The starting design is a nanobody, a single antibody domain, and the modelling finds no reliable position for it on its target, an acyl carrier protein family protein from an unclassified Burkholderia. All structures and binding effects here come from calculation, not experiment.

Target sequence: MENGIAEKNAFVAKVIGILEHIMAHKELDIHIEPDTPLFDSRILDSVTFVEFITALEVELDVSVPDQKMSTQFFATPAHIGEHFGN

Starting nanobody: QVQLVESGGGLVQAGDSLTLSCAASGRRFRHMAKGWFRQHPGKEREFVASIGLFGDITYYADSVKGRFTISRDDVKNMVYLQMNSLKPEDTAVYYCAASWTLRPVTDPEEYDYWGQGTQVTVSS

Folding the sequences together gives this model.
């Protein structure tokens, strides 16, 4: 209900924080919104995707099964929240 | 290139409170874990407190638990150390530090950037 929406929003904020951390470590000062297209904007690529999945699983206690290791589940931070934010 | 500058140190009496601030120059610092360390005369730096990227995980040295609080304000690019119930043994140079880890760390070798330090002196 309303608690679920707040928890999902908090999860999406942490997803964005991890993405911005990865970019900042590579000296890229970018701003990411819940609807930012992660692959089209080159935030996620073959290298940063692996880094991101690792951080997502370790830091946010998310399990990403093999059948969800595809771009359709990671298109935007909001999309990641919809598929993994429970 | 990137600077951490501590402030708020000084001379206080036992039982007093003091707030240390650390200003960071550079927007990248808001994406880093932060810590406070201190160095007593003739000793190596020792861990005081650390806070992770999201602010929800903190660690404290046993000697300061319940008295000191670390916090961060990423909008102002600041990190703070609130020190309550100060004791003479808290007298030291206090250093702010930043690390590229997501979770807070306690080992000084895991920190990538360091401030110049601010002196805190607690008299009896």
């Amino acid at each position: 209900m309303e608690n679920g929406i707040a928890e999902k929003n908090a999860f999406v904020a942490k997803v964005i924080g991890i993405l911005e951390h990865i970019m900042a470590h590579k000296e890229l000062d970018i701003h990411i919104e819940p609807d930012t297209p992660l692959f089209d904007s080159r935030i996620l690529d073959s290298v940063t995707f692996v880094e991101f999945i690792t951080a997502l699983e370790v830091e946010l206690d998310v399990s990403v099964p093999d059948q969800k290791m595809s771009t359709q589940f990671f298109a935007t931070p909001a999309h990641i929240g919809e598929h993994f934010g429970n | 290139q990137v600077q951490l500058v501590e402030s708020g140190g000084g001379l206080v009496q036992a039982g007093d409170s003091l707030t240390l601030s650390c200003a960071a120059s550079g927007r990248r610092f808001r994406h880093m874990a932060k810590g406070w360390f201190r160095q007593h005369p003739g000793k190596e730096r020792e861990f005081v407190a650390s806070i992770g990227l999201f602010g929800d995980i903190t660690y404290y040295a046993d000697s300061v638990k319940g008295r000191f609080t670390i916090s961060r304000d990423d909008v102002k690019n600041m990190v703070y150390l609130q020190m309550n119930s100060l004791k003479p043994e808290d007298t030291a140079v206090y250093y702010c530090a930043a690390s590229w880890t997501l979770r807070p760390v306690t080992d000084p070798e895991e920190y990538d950037y360091w401030g110049q330090g601010t002196q805190v002196t607690v008299s009896s």

Residues are numbered sequentially along each chain, not by an antibody scheme. Each step makes one edit to the template, meaning the best design so far.

Is any binding penalty predicted from R28K, in the binder's CDR1 loop? None; it's a large bonus. The design goes from having no reliable pose to having a modelled interface, yet K28 itself makes no consistent contact with the target. Lysine keeps arginine's positive charge with a smaller tip, but the contacts do not explain the gain. R28K goes into the template.

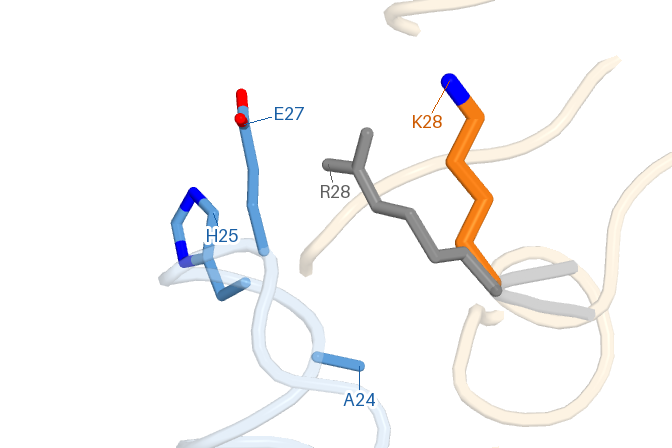
R28K beside target A24, H25 and E27, with the old side chain in gray, the new one in orange and the target's residues in blue. The close-ups each come from a single predicted structure, whose polar contacts are dashed; the text goes by what most predictions agree on, which may be fewer bonds.

Should the F54Y variant, edited in CDR2, be expected to bind worse than the template? Yes, far worse. The binder's F54 lies against K14, G17 and I18 on a target helix, and with tyrosine there the design no longer settles into a dependable pose. The only addition is a hydroxyl, so this largely nonpolar spot may lack either room or a hydrogen-bond partner for it. F54 stays.

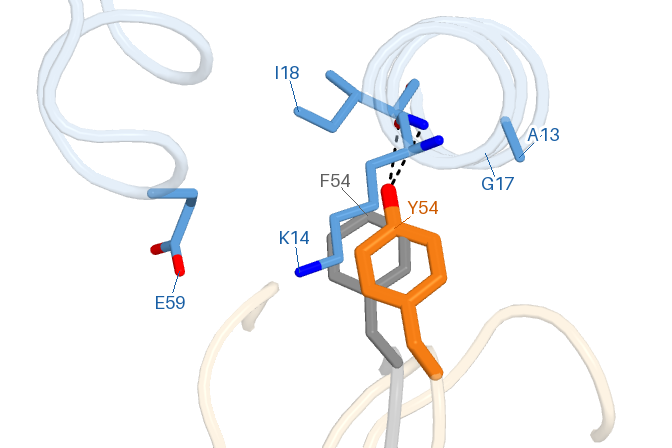
F54Y with target A13, K14, G17, I18 and E59.

Is T101V, in CDR3, predicted to bind better, worse or the same? Much worse. The binder's T101 only grazes target H21, and valine, similar in shape but lacking the hydroxyl, holds no lasting contact. Elsewhere, binder K28 gains a salt bridge to target E27, while binder H31 stops resting against target H21. These shifts do not clearly account for so large a drop. The template keeps T101.

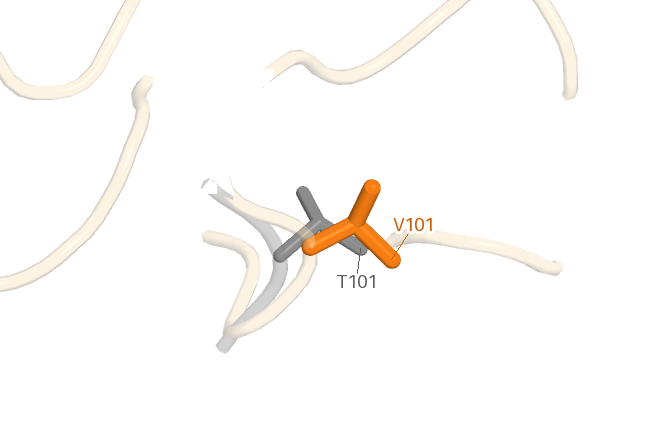
T101V, with no target residue near enough to be drawn.

Does L102H, the next position along CDR3, carry a predicted binding penalty? Yes, a heavy one. The binder's L102 sits against target H21 and E59, whereas the histidine variant cannot be placed on the target with confidence. A small, polar ring is probably a poor substitute for leucine's hydrocarbon surface between these helical residues. The edit is dropped.

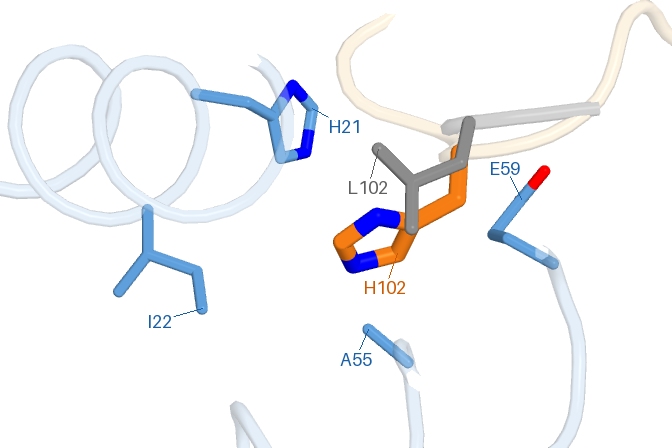
L102H with target H21, I22, A55 and E59.

Would the L102Y variant be expected to bind worse than the template? No, it should bind better. Tyrosine keeps leucine's contacts with target H21 and E59 and also reaches target I18 and A55, although binder F54 loses touch with target G17. The larger ring seems to fill the space between the target's helices more fully. Given the histidine result, size and nonpolar surface probably matter more than simply having a ring. L102Y joins R28K in the template.

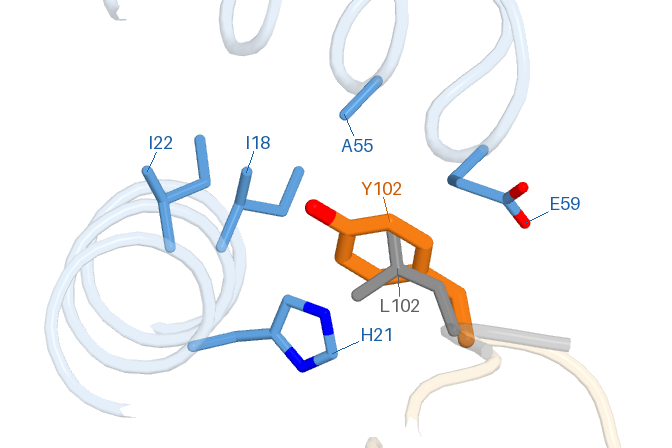
L102Y with target I18, H21, I22, A55 and E59.

How does R27F, in CDR1, compare with the template in predicted binding? It is better. The binder's R27 touches target D29 and forms a salt bridge with it. Phenylalanine gives up that charge pair but spreads across target A24, E27, L28 and D29, where a helix leads into a loop. Binder K28 also gains a salt bridge to target E27, while binder H31 loses its packing against target H21. Broad coverage, perhaps helped by the neighbouring charge pair, appears to outweigh an exposed salt bridge that must compete with water. R27F is carried forward.

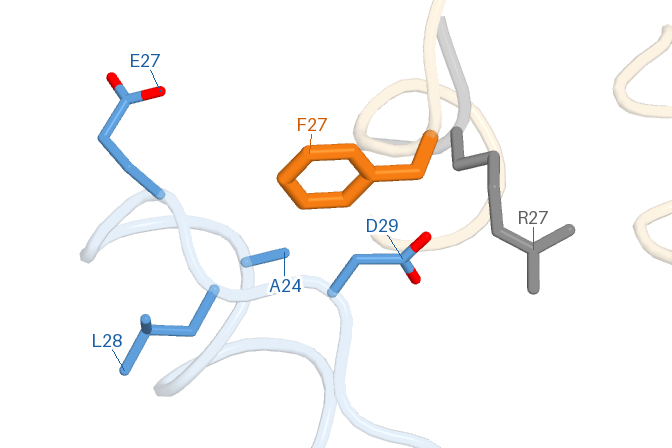
R27F with target A24, E27, L28 and D29.

Is there a computed cost to binding from F27S? Yes, a penalty. Serine makes a hydrogen bond to target D29 but cannot cover A24, E27 and L28 as the binder's phenylalanine does. Both arginine and serine offer D29 a polar partner and both trail phenylalanine, which suggests that this patch rewards surface coverage more. F27 remains.

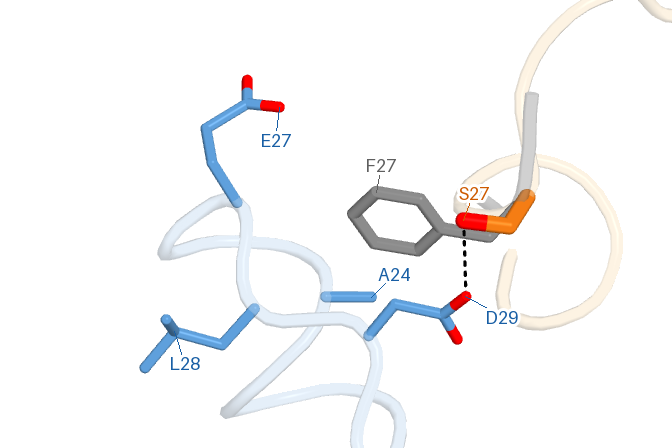
F27S with target A24, E27, L28 and D29.

Should W100H, in CDR3, be expected to weaken binding? Yes, by a wide margin. The binder's W100 makes a backbone hydrogen bond to target H21 and lays its side chain against target H21, A24 and H25. Histidine preserves the hydrogen bond but nestles only against H25. Binder H31 regains its packing with target H21, evidently too little to replace the broad face of tryptophan. The template keeps W100.

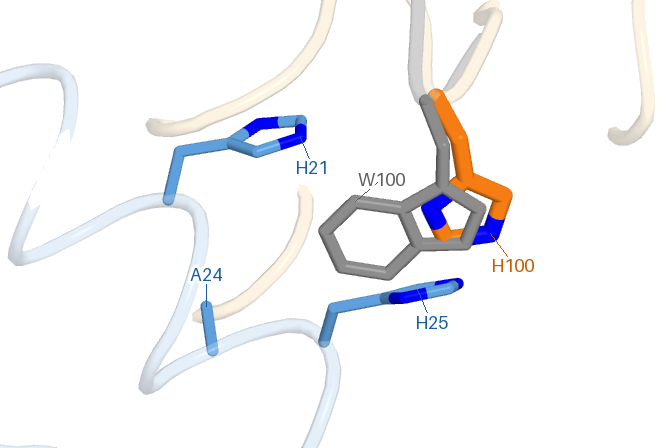
W100H with target H21, A24 and H25.

Is the T101H variant better, worse or the same as the template in modelled binding? About the same. Threonine's faint contact with target H21 disappears, and histidine finds no regular partner on the target. This binder position seems to contribute little directly, leaving room for a larger polar side chain. With nothing gained, T101 stays.

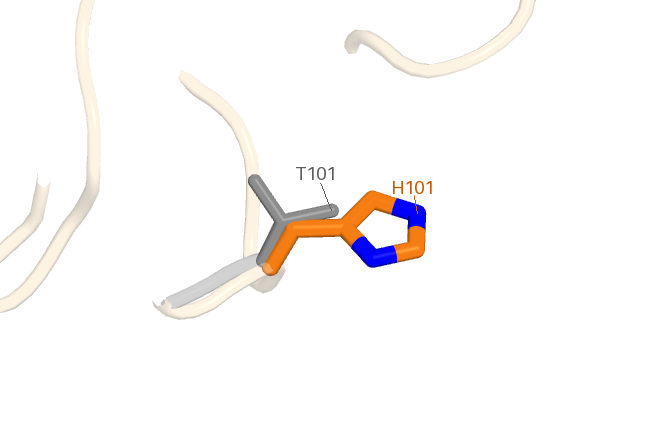
T101H, where no target residue lies close enough to appear.

Any predicted binding penalty from T101N? None, and no real bonus either. Like histidine, asparagine gives up the light touch on target H21 and forms nothing lasting in its place. Threonine, histidine and asparagine are all polar, so the position may prefer a side chain suited to water. That is tentative, since valine's poor result comes from an earlier template. The edit is not kept.

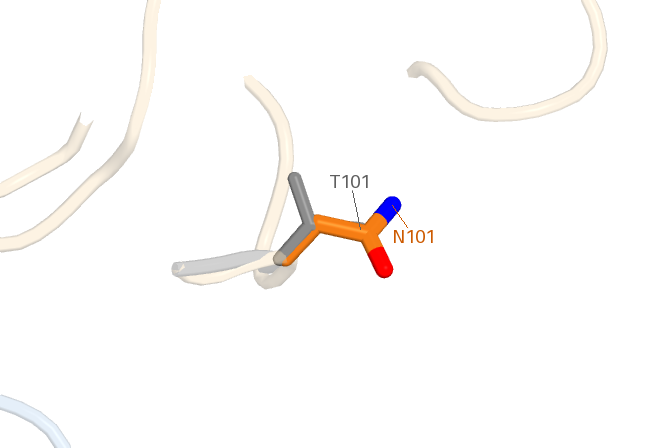
T101N, shown without target residues because none is close enough.

Is the W100S variant likely, by prediction, to bind worse than the template? Yes, much worse. Serine repeats the histidine pattern: the backbone hydrogen bond to target H21 and the contact with target H25 survive, but the side chain no longer lies against H21 or A24. Binder H31 again picks up packing with target H21. The backbone bond is apparently not enough without the large ring system, and W100 stays.

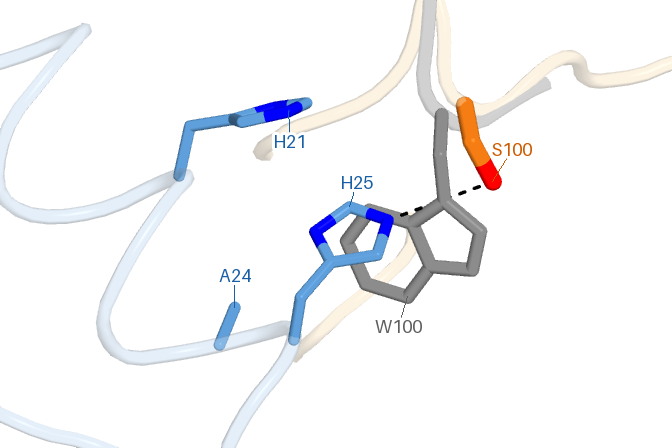
W100S with target H21, A24 and H25.

Does F54G leave predicted binding better, worse or unchanged? Far worse. In the current template, binder F54 rests on target K14, I18 and L60, and glycine has no side chain to reach them. Binder D56 also loses its salt bridge to target K14, while binder R30 gains one to target D29. Uncovering the hydrophobic I18 and L60 is a likely cause, though glycine may also loosen the loop. F54 is retained.

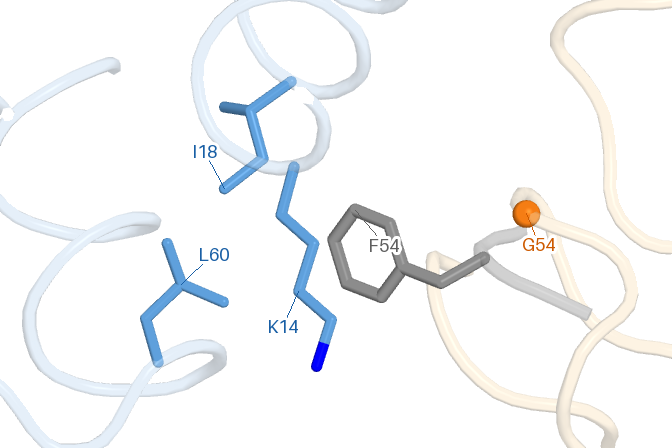
F54G with target K14, I18 and L60.

Does F54S bring a binding penalty in the model? Yes, a large one. Serine also fails to stay in touch with target K14, I18 and L60, and the salt bridge from binder R30 to target D29 appears again. This time binder D56 keeps its bridge to target K14. The drop is large regardless, which points to the missing phenyl ring as the main loss in both variants. The template is unchanged.

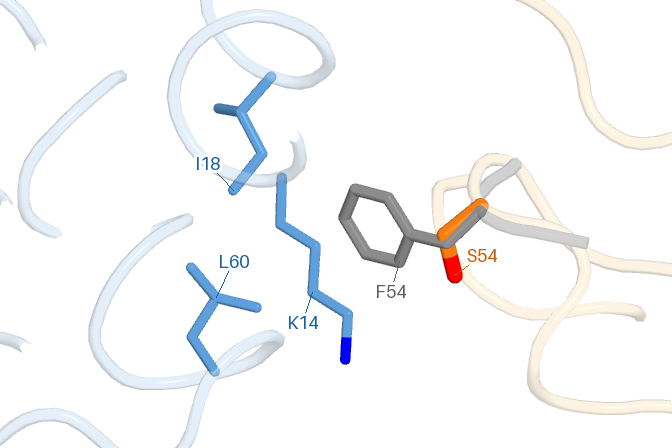
F54S with target K14, I18 and L60.

Would W100L be expected to bind worse than the template? Yes, considerably worse. Leucine touches only target H25, losing both tryptophan's packing against target H21 and A24 and the backbone hydrogen bond to H21. Hydrophobic character alone therefore seems insufficient. All three replacements are smaller than tryptophan, and none spans the same stretch of helix. W100 is kept.

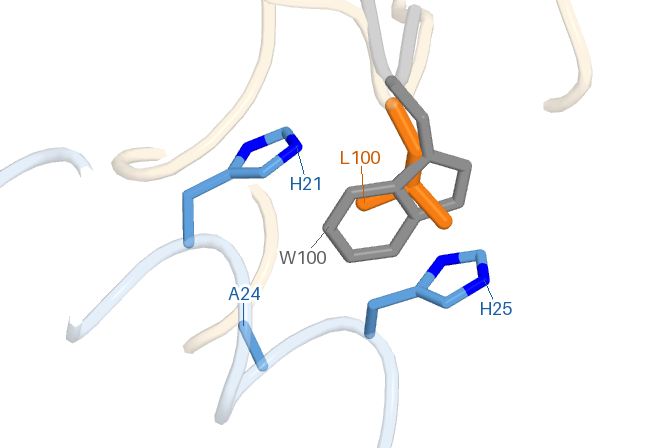
W100L with target H21, A24 and H25.

Is Y102D computed to be better, worse or the same for binding? Much worse. Aspartate makes a hydrogen bond to target H21 and still touches target E59, but it loses tyrosine's reach to target I18 and A55 and puts a negative charge beside that of E59. Its neighbours in the binder shift too: F54 trades target L60 for G17, and W100 no longer leans on target H21. Charge repulsion and poorer filling probably both contribute. Y102 stays.

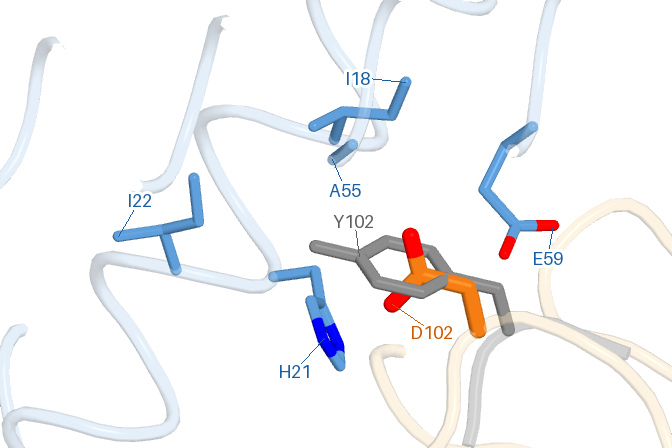
Y102D with target I18, H21, I22, A55 and E59.

Is a binding penalty expected from F54M? Yes, a penalty. Methionine keeps phenylalanine's contacts with target K14, I18 and L60 and adds target E59, but binder D56 loses its salt bridge to target K14. The setback is milder than with glycine or serine, consistent with a need for nonpolar bulk. A flexible chain may still fit less well than a rigid ring, despite touching more residues. F54 remains.

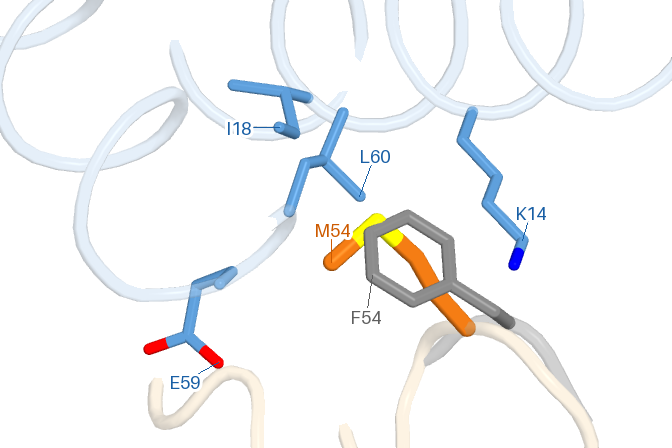
F54M with target K14, I18, E59 and L60.

The best design overall carries R27F, R28K and L102Y. It is predicted to bind far better than the starting nanobody, and its interface is modelled with confidence.

Final nanobody: QVQLVESGGGLVQAGDSLTLSCAASGFKFRHMAKGWFRQHPGKEREFVASIGLFGDITYYADSVKGRFTISRDDVKNMVYLQMNSLKPEDTAVYYCAASWTYRPVTDPEEYDYWGQGTQVTVSS

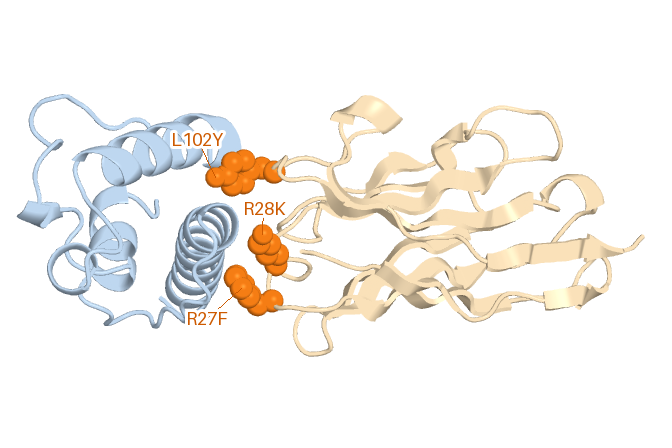
The whole final complex, with the target in pale blue, the binder in pale orange and the side chains that differ from the start as orange spheres.

For this target, the predictions favor large aromatic side chains at four binder positions. These are phenylalanine at 27 across target A24, E27, L28 and D29; phenylalanine at 54 on target K14, I18 and L60; tryptophan at 100 along target H21, A24 and H25; and tyrosine at 102 among target I18, H21, A55 and E59. Target H21 is the hub, also touching binder L53 and accepting or donating backbone hydrogen bonds with binder H31 and W100.

Around this core, the modelled interface pairs opposite charges: binder K28 with target E27, binder D56 with target K14, and binder R103 with target E59. R103 also hydrogen-bonds to the backbone of target V58. Of these three positions only 28 is varied, and lysine is favored there over arginine. Position 101 tolerates the polar residues tried.

The predictions argue against shrinking any of the four aromatic side chains, even in exchange for a hydrogen bond. They also disfavor tyrosine at binder position 54, valine at 101, and histidine at 102 or a negative charge there next to target E59.